User: The target is bacterial translation initiation factor IF-3, possibly just one domain of it: MDYGKYKYESQKKANQAKKKQKTIDIKEIKLRPNIDVHDYQVKMRSVQKFLNEGDKVKITLRFRGREMAHQDRGADLLQKVKEEIDPIAKVELNPKFEGRQMIMVLAPR
My starting design is this nanobody: QVQLVESGGGLVQPGRSLRLSCAASGYIDEDDAMAWYRQAPGKQRELVASILSNGRTNYADSVKGRFTISRDNGKNTVYLQMNSLKPEDTAVYYCNVGLKQYWGQGTQVTVSS

The predicted pose of the binder on its target:
Amino acid sequence: MDYGKYKYESQKKANQAKKKQKTIDIKEIKLRPNIDVHDYQVKMRSVQKFLNEGDKVKITLRFRGREMAHQDRGADLLQKVKEEIDPIAKVELNPKFEGRQMIMVLAPR
Amino acid sequence: QVQLVESGGGLVQPGRSLRLSCAASGYIDEDDAMAWYRQAPGKQRELVASILSNGRTNYADSVKGRFTISRDNGKNTVYLQMNSLKPEDTAVYYCNVGLKQYWGQGTQVTVSS
């Protein structure tokens, strides 16, 4: 009697079915350290759109050339995003550098 | 330009219920989140509840199980059902659309014996 194998395969099949119920994408939203107010609002509406669709959102803040001296402005901007999105999203990956960019990942609450 | 008008506030006894409504005039993006905030005298405005167009909700711990947020996308209206009201729920309640983009003028809720 191979009940252990049967139970293992049944559990594996159930877990796979749960994962297939919804496909979660990660959408990327790109910011610049000195983004203006209008473009910022457009980007934040896109963040809301993707969260409404159940997707995660990767916020990428790219520094070009001498903008690398503006790392504090980039950190401040990502903190602003965190505070504004808090009602509808949680931070899954805190801001960190990846090459010449800062990244943060948001997930639906 | 969007205007938000709250209604349904008032004076009630502890343990009773109120239902707040907020109707938006003008264009509301279908993806805009809706929320209720409140501000008690001498305190900072705090999130009470939020709701996405897909129906996903979030609540402050202090109101979980007692308050229910809902929305009617066809009417651009958000509601807050407030059950089992307590004196500490006394505040001005503000409607919010678009992550702090649009605010109503507020409606007073007073819970007192």
């Amino acid at each position: 009697m191979d009940y252990g194998k049967y139970k293992y395969e049944s559990q594996k099949k159930a877990n796979q079915a749960k994962k297939k119920q919804k496909t979660i994408d990660i959408k990327e939203i790109k910011l610049r350290p000195n983004i203006d107010v209008h473009d910022y609002q457009v980007k934040m509406r896109s963040v809301q759109k993707f969260l409404n669709e159940g997707d995660k959102v990767k916020i990428t803040l790219r520094f070009r050339g001498r903008e690398m001296a503006h790392q504090d402005r980039g950190a401040d901007l990502l903190q602003k995003v965190k505070e504004e999105i808090d009602p509808i999203a949680k931070v899954e990956l805190n801001p960190k550098f990846e090459g010449r960019q800062m990244i943060m990942v948001l997930a639906p609450r | 330009q969007v205007q938000l008008v709250e209604s349904g506030g008032g004076l009630v006894q502890p343990g009773r219920s109120l239902r707040l409504s907020c109707a938006a005039s003008g264009y509301i993006d279908e993806d805009d989140a809706m929320a209720w905030y409140r501000q008690a005298p001498g305190k900072q405005r705090e999130l009470v509840a939020s709701i996405l167009s897909n129906g996903r909700t979030n609540y402050a711990d202090s109101v979980k199980g007692r308050f229910t947020i809902s929305r009617d996308n066809g009417k651009n209206t958000v509601y807050l059902q407030m059950n089992s009201l307590k004196p500490e729920d006394t505040a001005v309640y503000y409607c919010n659309v678009g992550l702090k983009q649009y605010w109503g003028q507020g409606t007073q809720v007073t819970v007192s014996s």
How does it sit on the target?

Model: Every structure and outcome here is a computed prediction, with no assay behind it. Residues are numbered sequentially along each chain, not by an antibody scheme.

The binder's CDR1 lies against a target helix, where binder D29 and D32 form salt bridges with target R45. In CDR2, binder L52 rests on target N52 and I88, while binder S50 and N58 hydrogen-bond to the backbone of target P87. In CDR3, binder L99 nestles against target Q48, I85 and I88. The best design at any point serves as the template for the next mutant.

User: Is binding lost with L99F?

Model: Yes, predicted binding declines. The leucine lies against target Q48, I85 and I88, whereas the phenylalanine mutant cannot be placed reliably. Both side chains are hydrophobic, so the ring's size or shape may be the trouble.

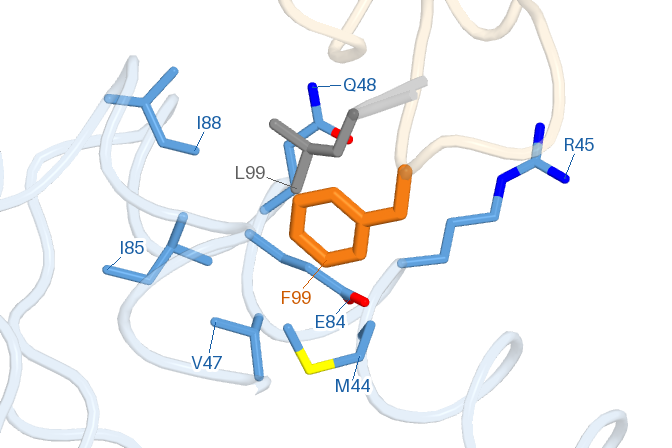
L99F near target Q48, I85 and I88, with the old side chain gray, the new one orange and target residues blue. The close-ups each come from a single predicted structure, whose polar contacts are dashed; some don't hold up in repeat predictions, and the text doesn't count them.

User: Is the L99E mutant a worse binder than the template?

Model: Yes, it is predicted to be far worse, with no dependable binding mode. Glutamate would bring a charge, which is costly to bury, to where leucine meets target I85 and I88.

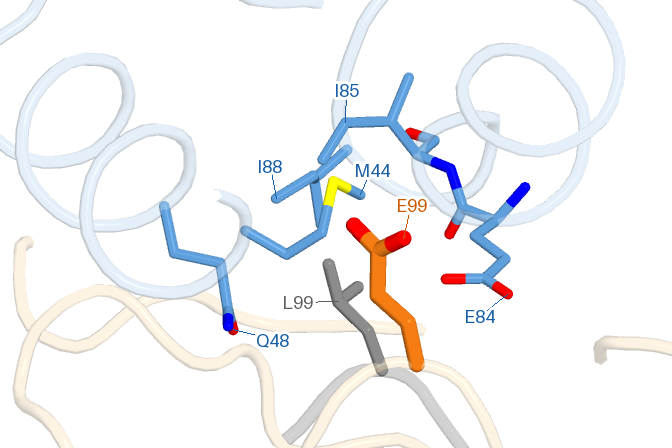
L99E laid onto the template's pose, near target Q48, I85 and I88.

User: Assume L52M is introduced. Is binding predicted to drop?

Model: No, it's predicted to rise, and this mutant becomes the template. Methionine keeps this CDR2 position's contacts with target N52 and I88 and also reaches target L51. Its longer, flexible chain probably fills that largely hydrophobic patch better.

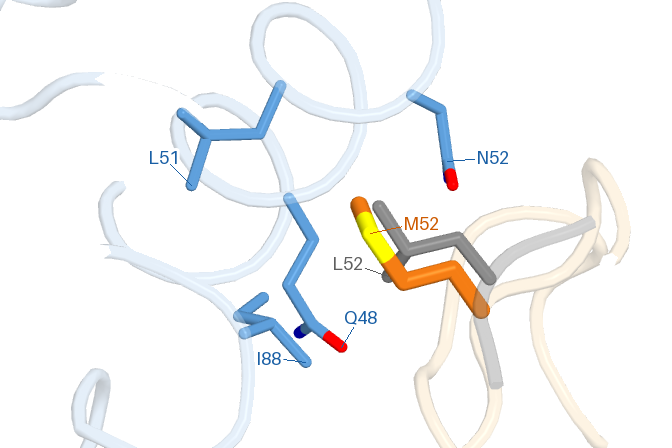
L52M with target L51, N52 and I88.

User: Would you label D32V/S50N/N58S a gain, a loss or neutral?

Model: A predicted loss. In CDR1, valine gives up the hydrogen bond that D32 makes to target Q48 in this template, and leans on target R45 instead. Binder N50 still touches target P87 but no longer bonds to its backbone, while binder S58 keeps its own bond there but leaves target R109. The lost hydrogen bonds may matter, though no single change can be blamed.

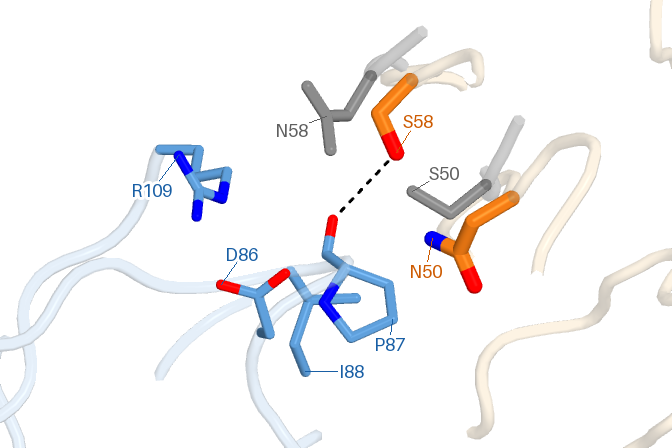
S50N and N58S near target P87 and R109.

User: Is N54T/N58Y/L99G worth synthesizing for tighter binding?

Model: No, it is expected to bind far worse, and its placement is uncertain. In the template, binder N54 and N58 bond to the backbones of target N52 and P87, respectively. Glycine also strips away the leucine that covers target I85 and I88, a plausible cause that this mutant doesn't isolate.

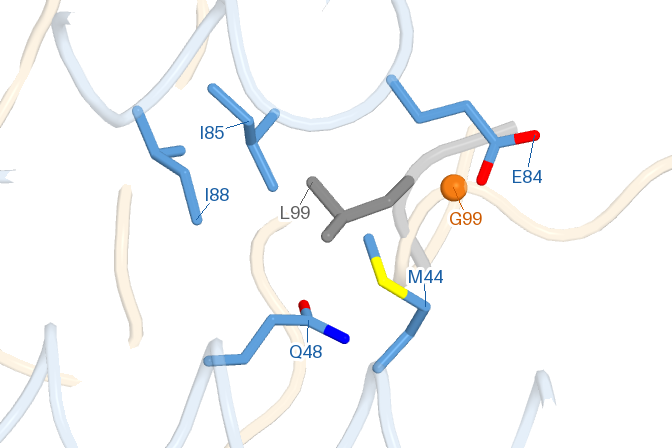
L99G laid onto the template's pose, near target Q48, I85 and I88.

User: Does R56Y cost any binding?

Model: Yes, modelled binding declines. The CDR2 arginine only grazes target P108 and R109, and tyrosine settles against R109. That looks like closer contact, so the contacts don't account for the loss.

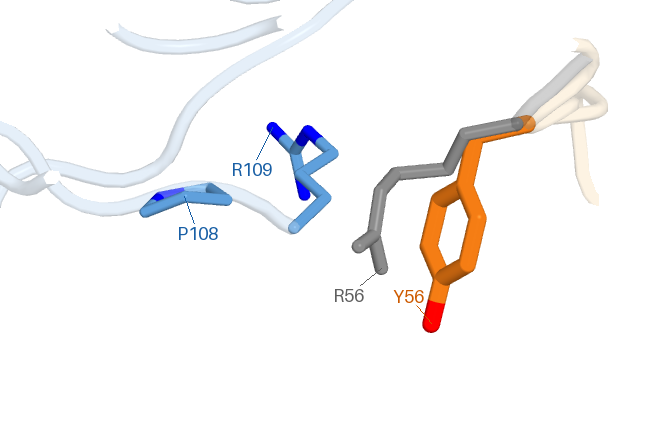
R56Y beside target P108 and R109.

User: Is D29S worse than the template?

Model: No, it is predicted to bind better, and it becomes the new template. Aspartate and serine both rest against target R45, and the starting design's salt bridge from this CDR1 position is already absent before the change. The charge seems dispensable, but the contacts don't reveal why serine is preferred.

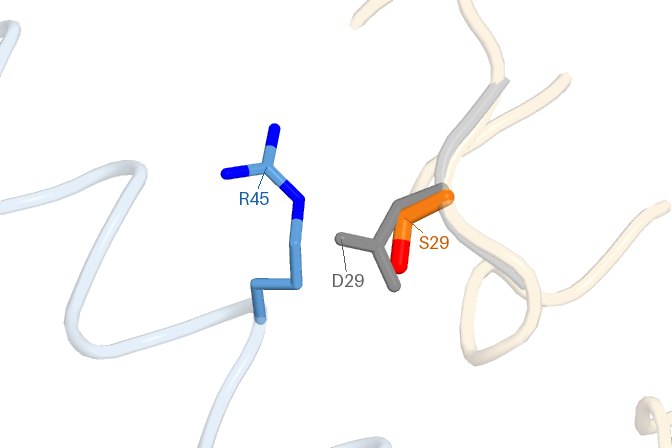
D29S next to target R45.

User: Suppose I make Q101N. Should binding drop?

Model: Yes, it's predicted to drop sharply. In the template, this CDR3 glutamine hydrogen-bonds to target Q41. Asparagine offers the same amide on a shorter chain and hardly reaches Q41, which suggests that length matters. Binder A33 also loses touch with target I88.

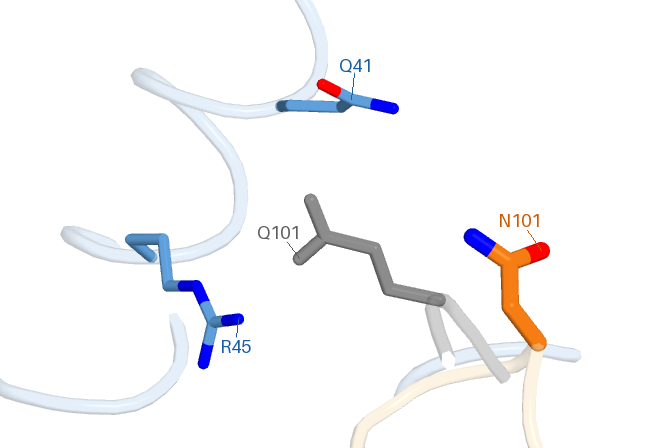
Q101N near target Q41 and R45.

User: Gain, loss or neutral for M52Y?

Model: A large predicted loss. Tyrosine keeps contact with target I88 but leaves target L51 and N52, lying instead on target P87 and bonding to the backbone of target E84. Binder D31, A33 and S50 all lose contacts. The rigid ring apparently cannot sit where methionine does, and its new hydrogen bond doesn't compensate.

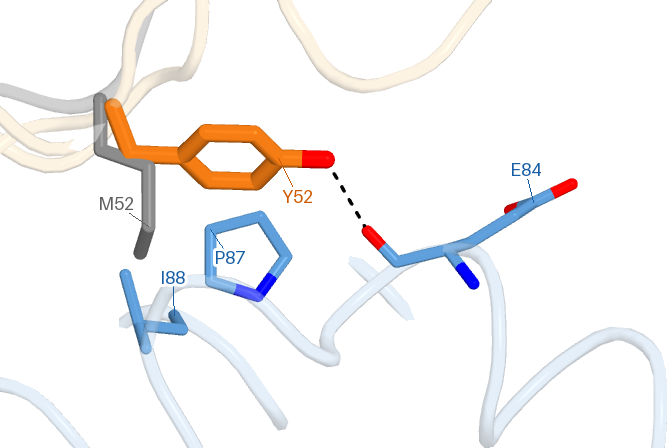
M52Y with target E84, P87 and I88, the old binder laid onto the new pose.

User: Now that the template carries L52M/D29S, is L99F worth making?

Model: No, its predicted binding is far weaker. The ring leaves target I85 and I88 for target M44, R45 and E84, still touching Q48. Binder D31 loses its contact with target K49 and a hydrogen bond to target N52, so the extra bulk seems to unsettle CDR1 as well.

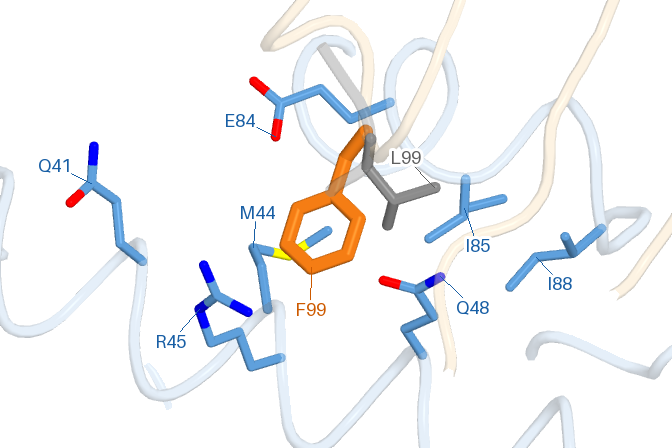
L99F among target M44, R45, Q48, E84, I85 and I88.

User: Is binding lost with S50Y/M52T/S53Q?

Model: Yes, computed binding falls steeply, and no credible pose emerges. These changes replace the serine bonded to target P87, the methionine on target L51 and I88, and the serine bonded to target N52. Tyrosine may crowd the first spot and threonine underfill the second, but their effects can't be separated.

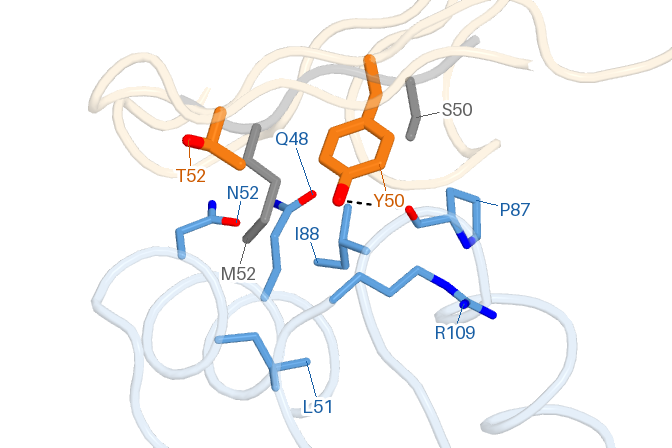
S50Y and M52T near target L51, N52, P87 and I88.

User: Does N58Y/K100P/Q101R bind worse than the template?

Model: No, it is predicted to bind better, and it takes over as the template. The nanobody shifts on the target. Binder Y58 stays against target R109 but loses the asparagine's bond to target P87. Binder P100, like the lysine before it, only brushes target E84. Binder R101 leaves target Q41 to lie on target E84 and P87, where its positive charge may suit the acidic surroundings.

In the new pose, binder A35 meets target P87, framework Y37 hydrogen-bonds to target D86, and binder D31 turns from target K49 and N52 toward Q48. The gain belongs to the changes as a group.

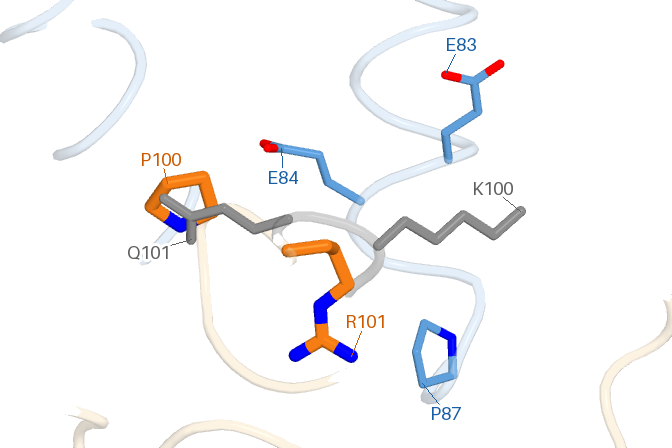
Q101R and K100P with target E83, E84 and P87, the old binder laid onto the new pose.

User: If P100N is introduced, is binding predicted to drop?

Model: Yes, and by a lot. Asparagine touches more of the target than proline does, bonding to the backbone of target E83 and resting on E84 and P87. However, binder A35 leaves target P87, binder L99 leaves target M44, and binder R101 leaves target E84. Proline's rigid backbone may be what holds CDR3 in a useful shape.

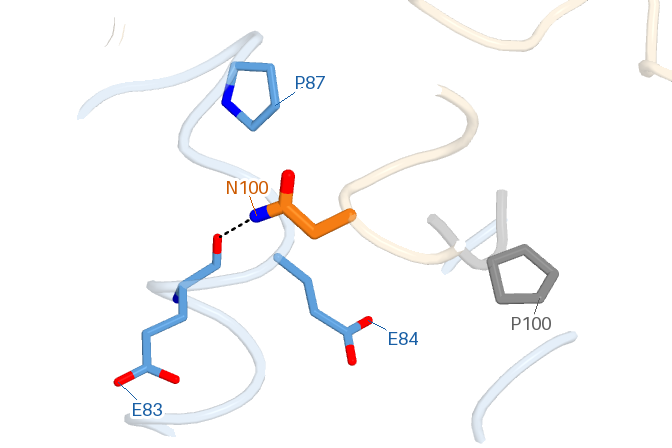
P100N with target E83, E84 and P87, the old binder laid onto the new pose.

User: How would you label R56I: gain, loss or neutral?

Model: A large loss in predicted binding. The arginine skims target L51, N52, I88, P108 and R109. With isoleucine the pose moves, leaving this position just within reach of target N15. A long polar side chain may suit this edge of the interface, though such light contacts hardly explain so large an effect.

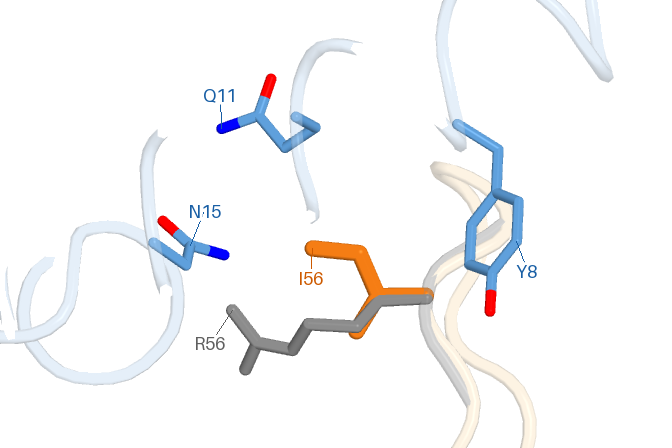
R56I near target Y8, Q11 and N15, the old binder laid onto the new pose.

User: Is S53Q by itself worth synthesizing for tighter binding?

Model: Probably not, as predicted binding is about unchanged, so the template stays. In this pose the CDR2 serine scarcely reaches target N52, while the longer glutamine hydrogen-bonds to it. Binder R56 also gains a bond to the backbone of target R109. Such bonds may simply replace ones made with water.

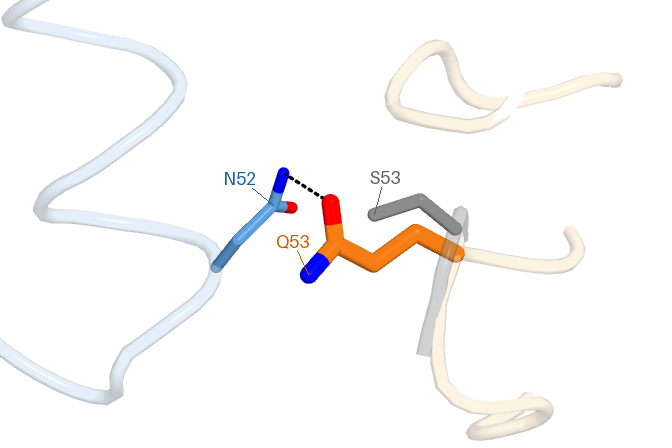
S53Q beside target N52.

User: Is binding lost with R56W?

Model: Yes, predicted binding declines heavily, and the mutant has no trustworthy pose. Arginine's light touch around target P108 and R109 offers little explanation. Tyrosine, isoleucine and tryptophan all fare worse here, which hints that its charge or flexibility matters.

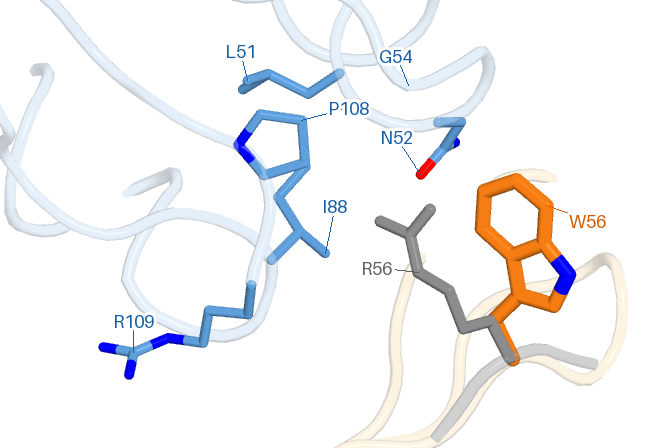
R56W laid onto the template's pose, near target N52, I88, P108 and R109.

User: Is A35L/L99R/P100W worse at binding than the template?

Model: Yes, far worse by prediction, with no convincing placement. Leucine enlarges the small CDR1 residue against target P87, arginine puts a positive charge near target M44 and R45, and tryptophan removes proline's restraint on CDR3. Any of these could be responsible.

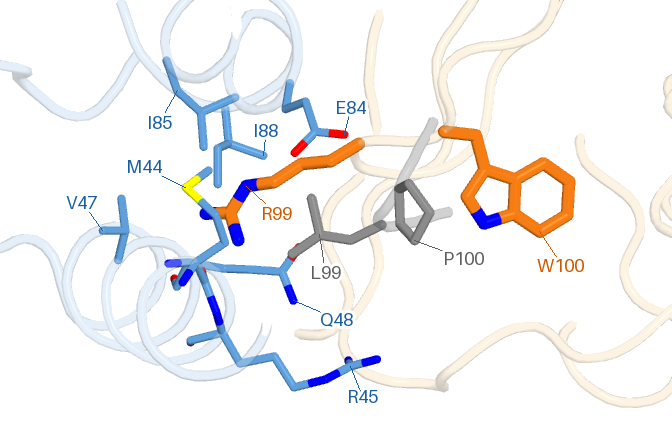
L99R and P100W laid onto the template's pose, near target M44, R45, Q48 and E84.

User: Assume S50R goes in. Does predicted binding drop?

Model: Yes, predicted binding drops steeply, and the complex can't be modelled with confidence. The serine sits against target P87 and bonds to its backbone, probably leaving no room for arginine. That agrees with the losses in mutants carrying asparagine or tyrosine here, although those include other changes.

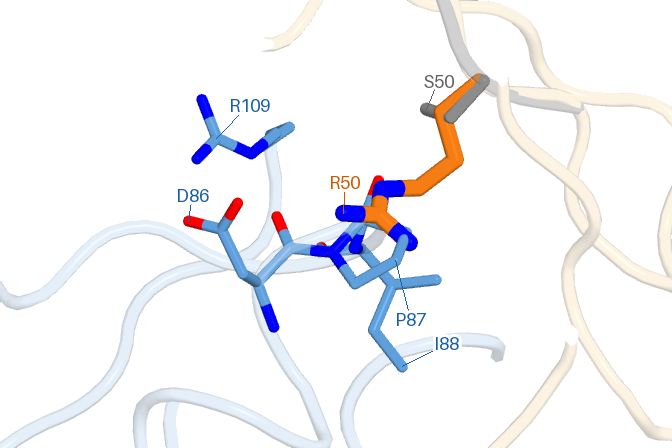
S50R laid onto the template's pose, near target D86, P87 and I88.

User: And is L99W a gain, a loss or neutral?

Model: A large predicted loss, without a reliable pose. In the template, the leucine fits among target M44, R45, Q48 and E84. Tryptophan is likely too bulky, as phenylalanine seems to be in the earlier pose.

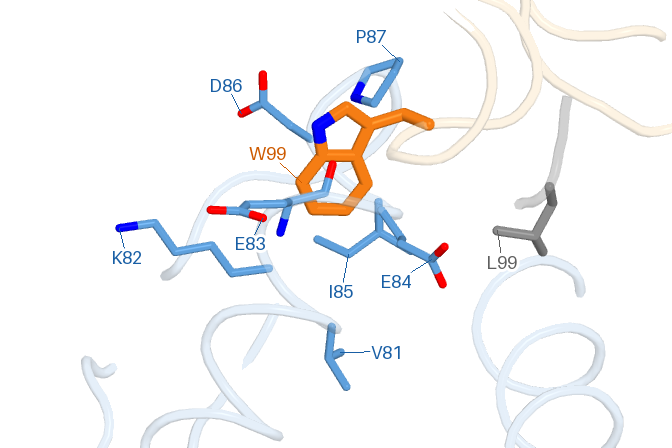
L99W near target E83, E84, I85 and P87.

User: Which design comes out best overall?

Model: The one carrying D29S/L52M/N58Y/K100P/Q101R. It is predicted to bind far better than the start, with a confidently modelled interface.
Its sequence is: QVQLVESGGGLVQPGRSLRLSCAASGYISEDDAMAWYRQAPGKQRELVASIMSNGRTYYADSVKGRFTISRDNGKNTVYLQMNSLKPEDTAVYYCNVGLPRYWGQGTQVTVSS

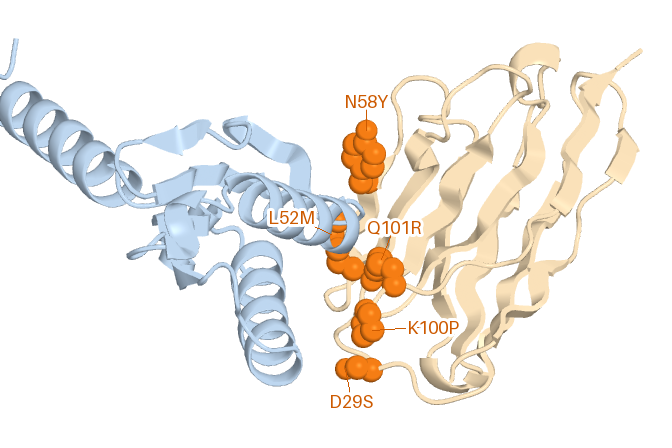
The whole final complex, with the target pale blue, the binder pale orange and side chains that differ from the start as orange spheres.

User: So what does this target want from a binder?

Model: The predictions favor close-fitting side chains on the surface running from target M44, R45, Q48 and N52 across to E84, D86, P87 and I88. At binder position 99 they favor leucine, since every mutant with an aromatic, charged or glycine replacement fares worse. At binder 52 they favor flexible, hydrophobic methionine against target I88, and at binder 50 a small serine that bonds to the backbone of target P87.

Around these, binder D31 and D32 hydrogen-bond to target Q48, binder N54 to target N52, and binder Y37 to target D86, while binder A35 rests on target P87. Binder Y58, P100 and R101 are favored as a set, with tyrosine on target R109, arginine on target E84 and P87, and proline probably shaping the loop. Serine is preferred to aspartate at binder 29, and binder 53 accepts serine or glutamine.

The predictions argue against bulk at binder 50, rings at 52 and 99, shortening glutamine to asparagine at 101, and replacing R56 or P100 just because they make little contact. An added hydrogen bond brings no predicted gain when neighboring contacts are lost along with it.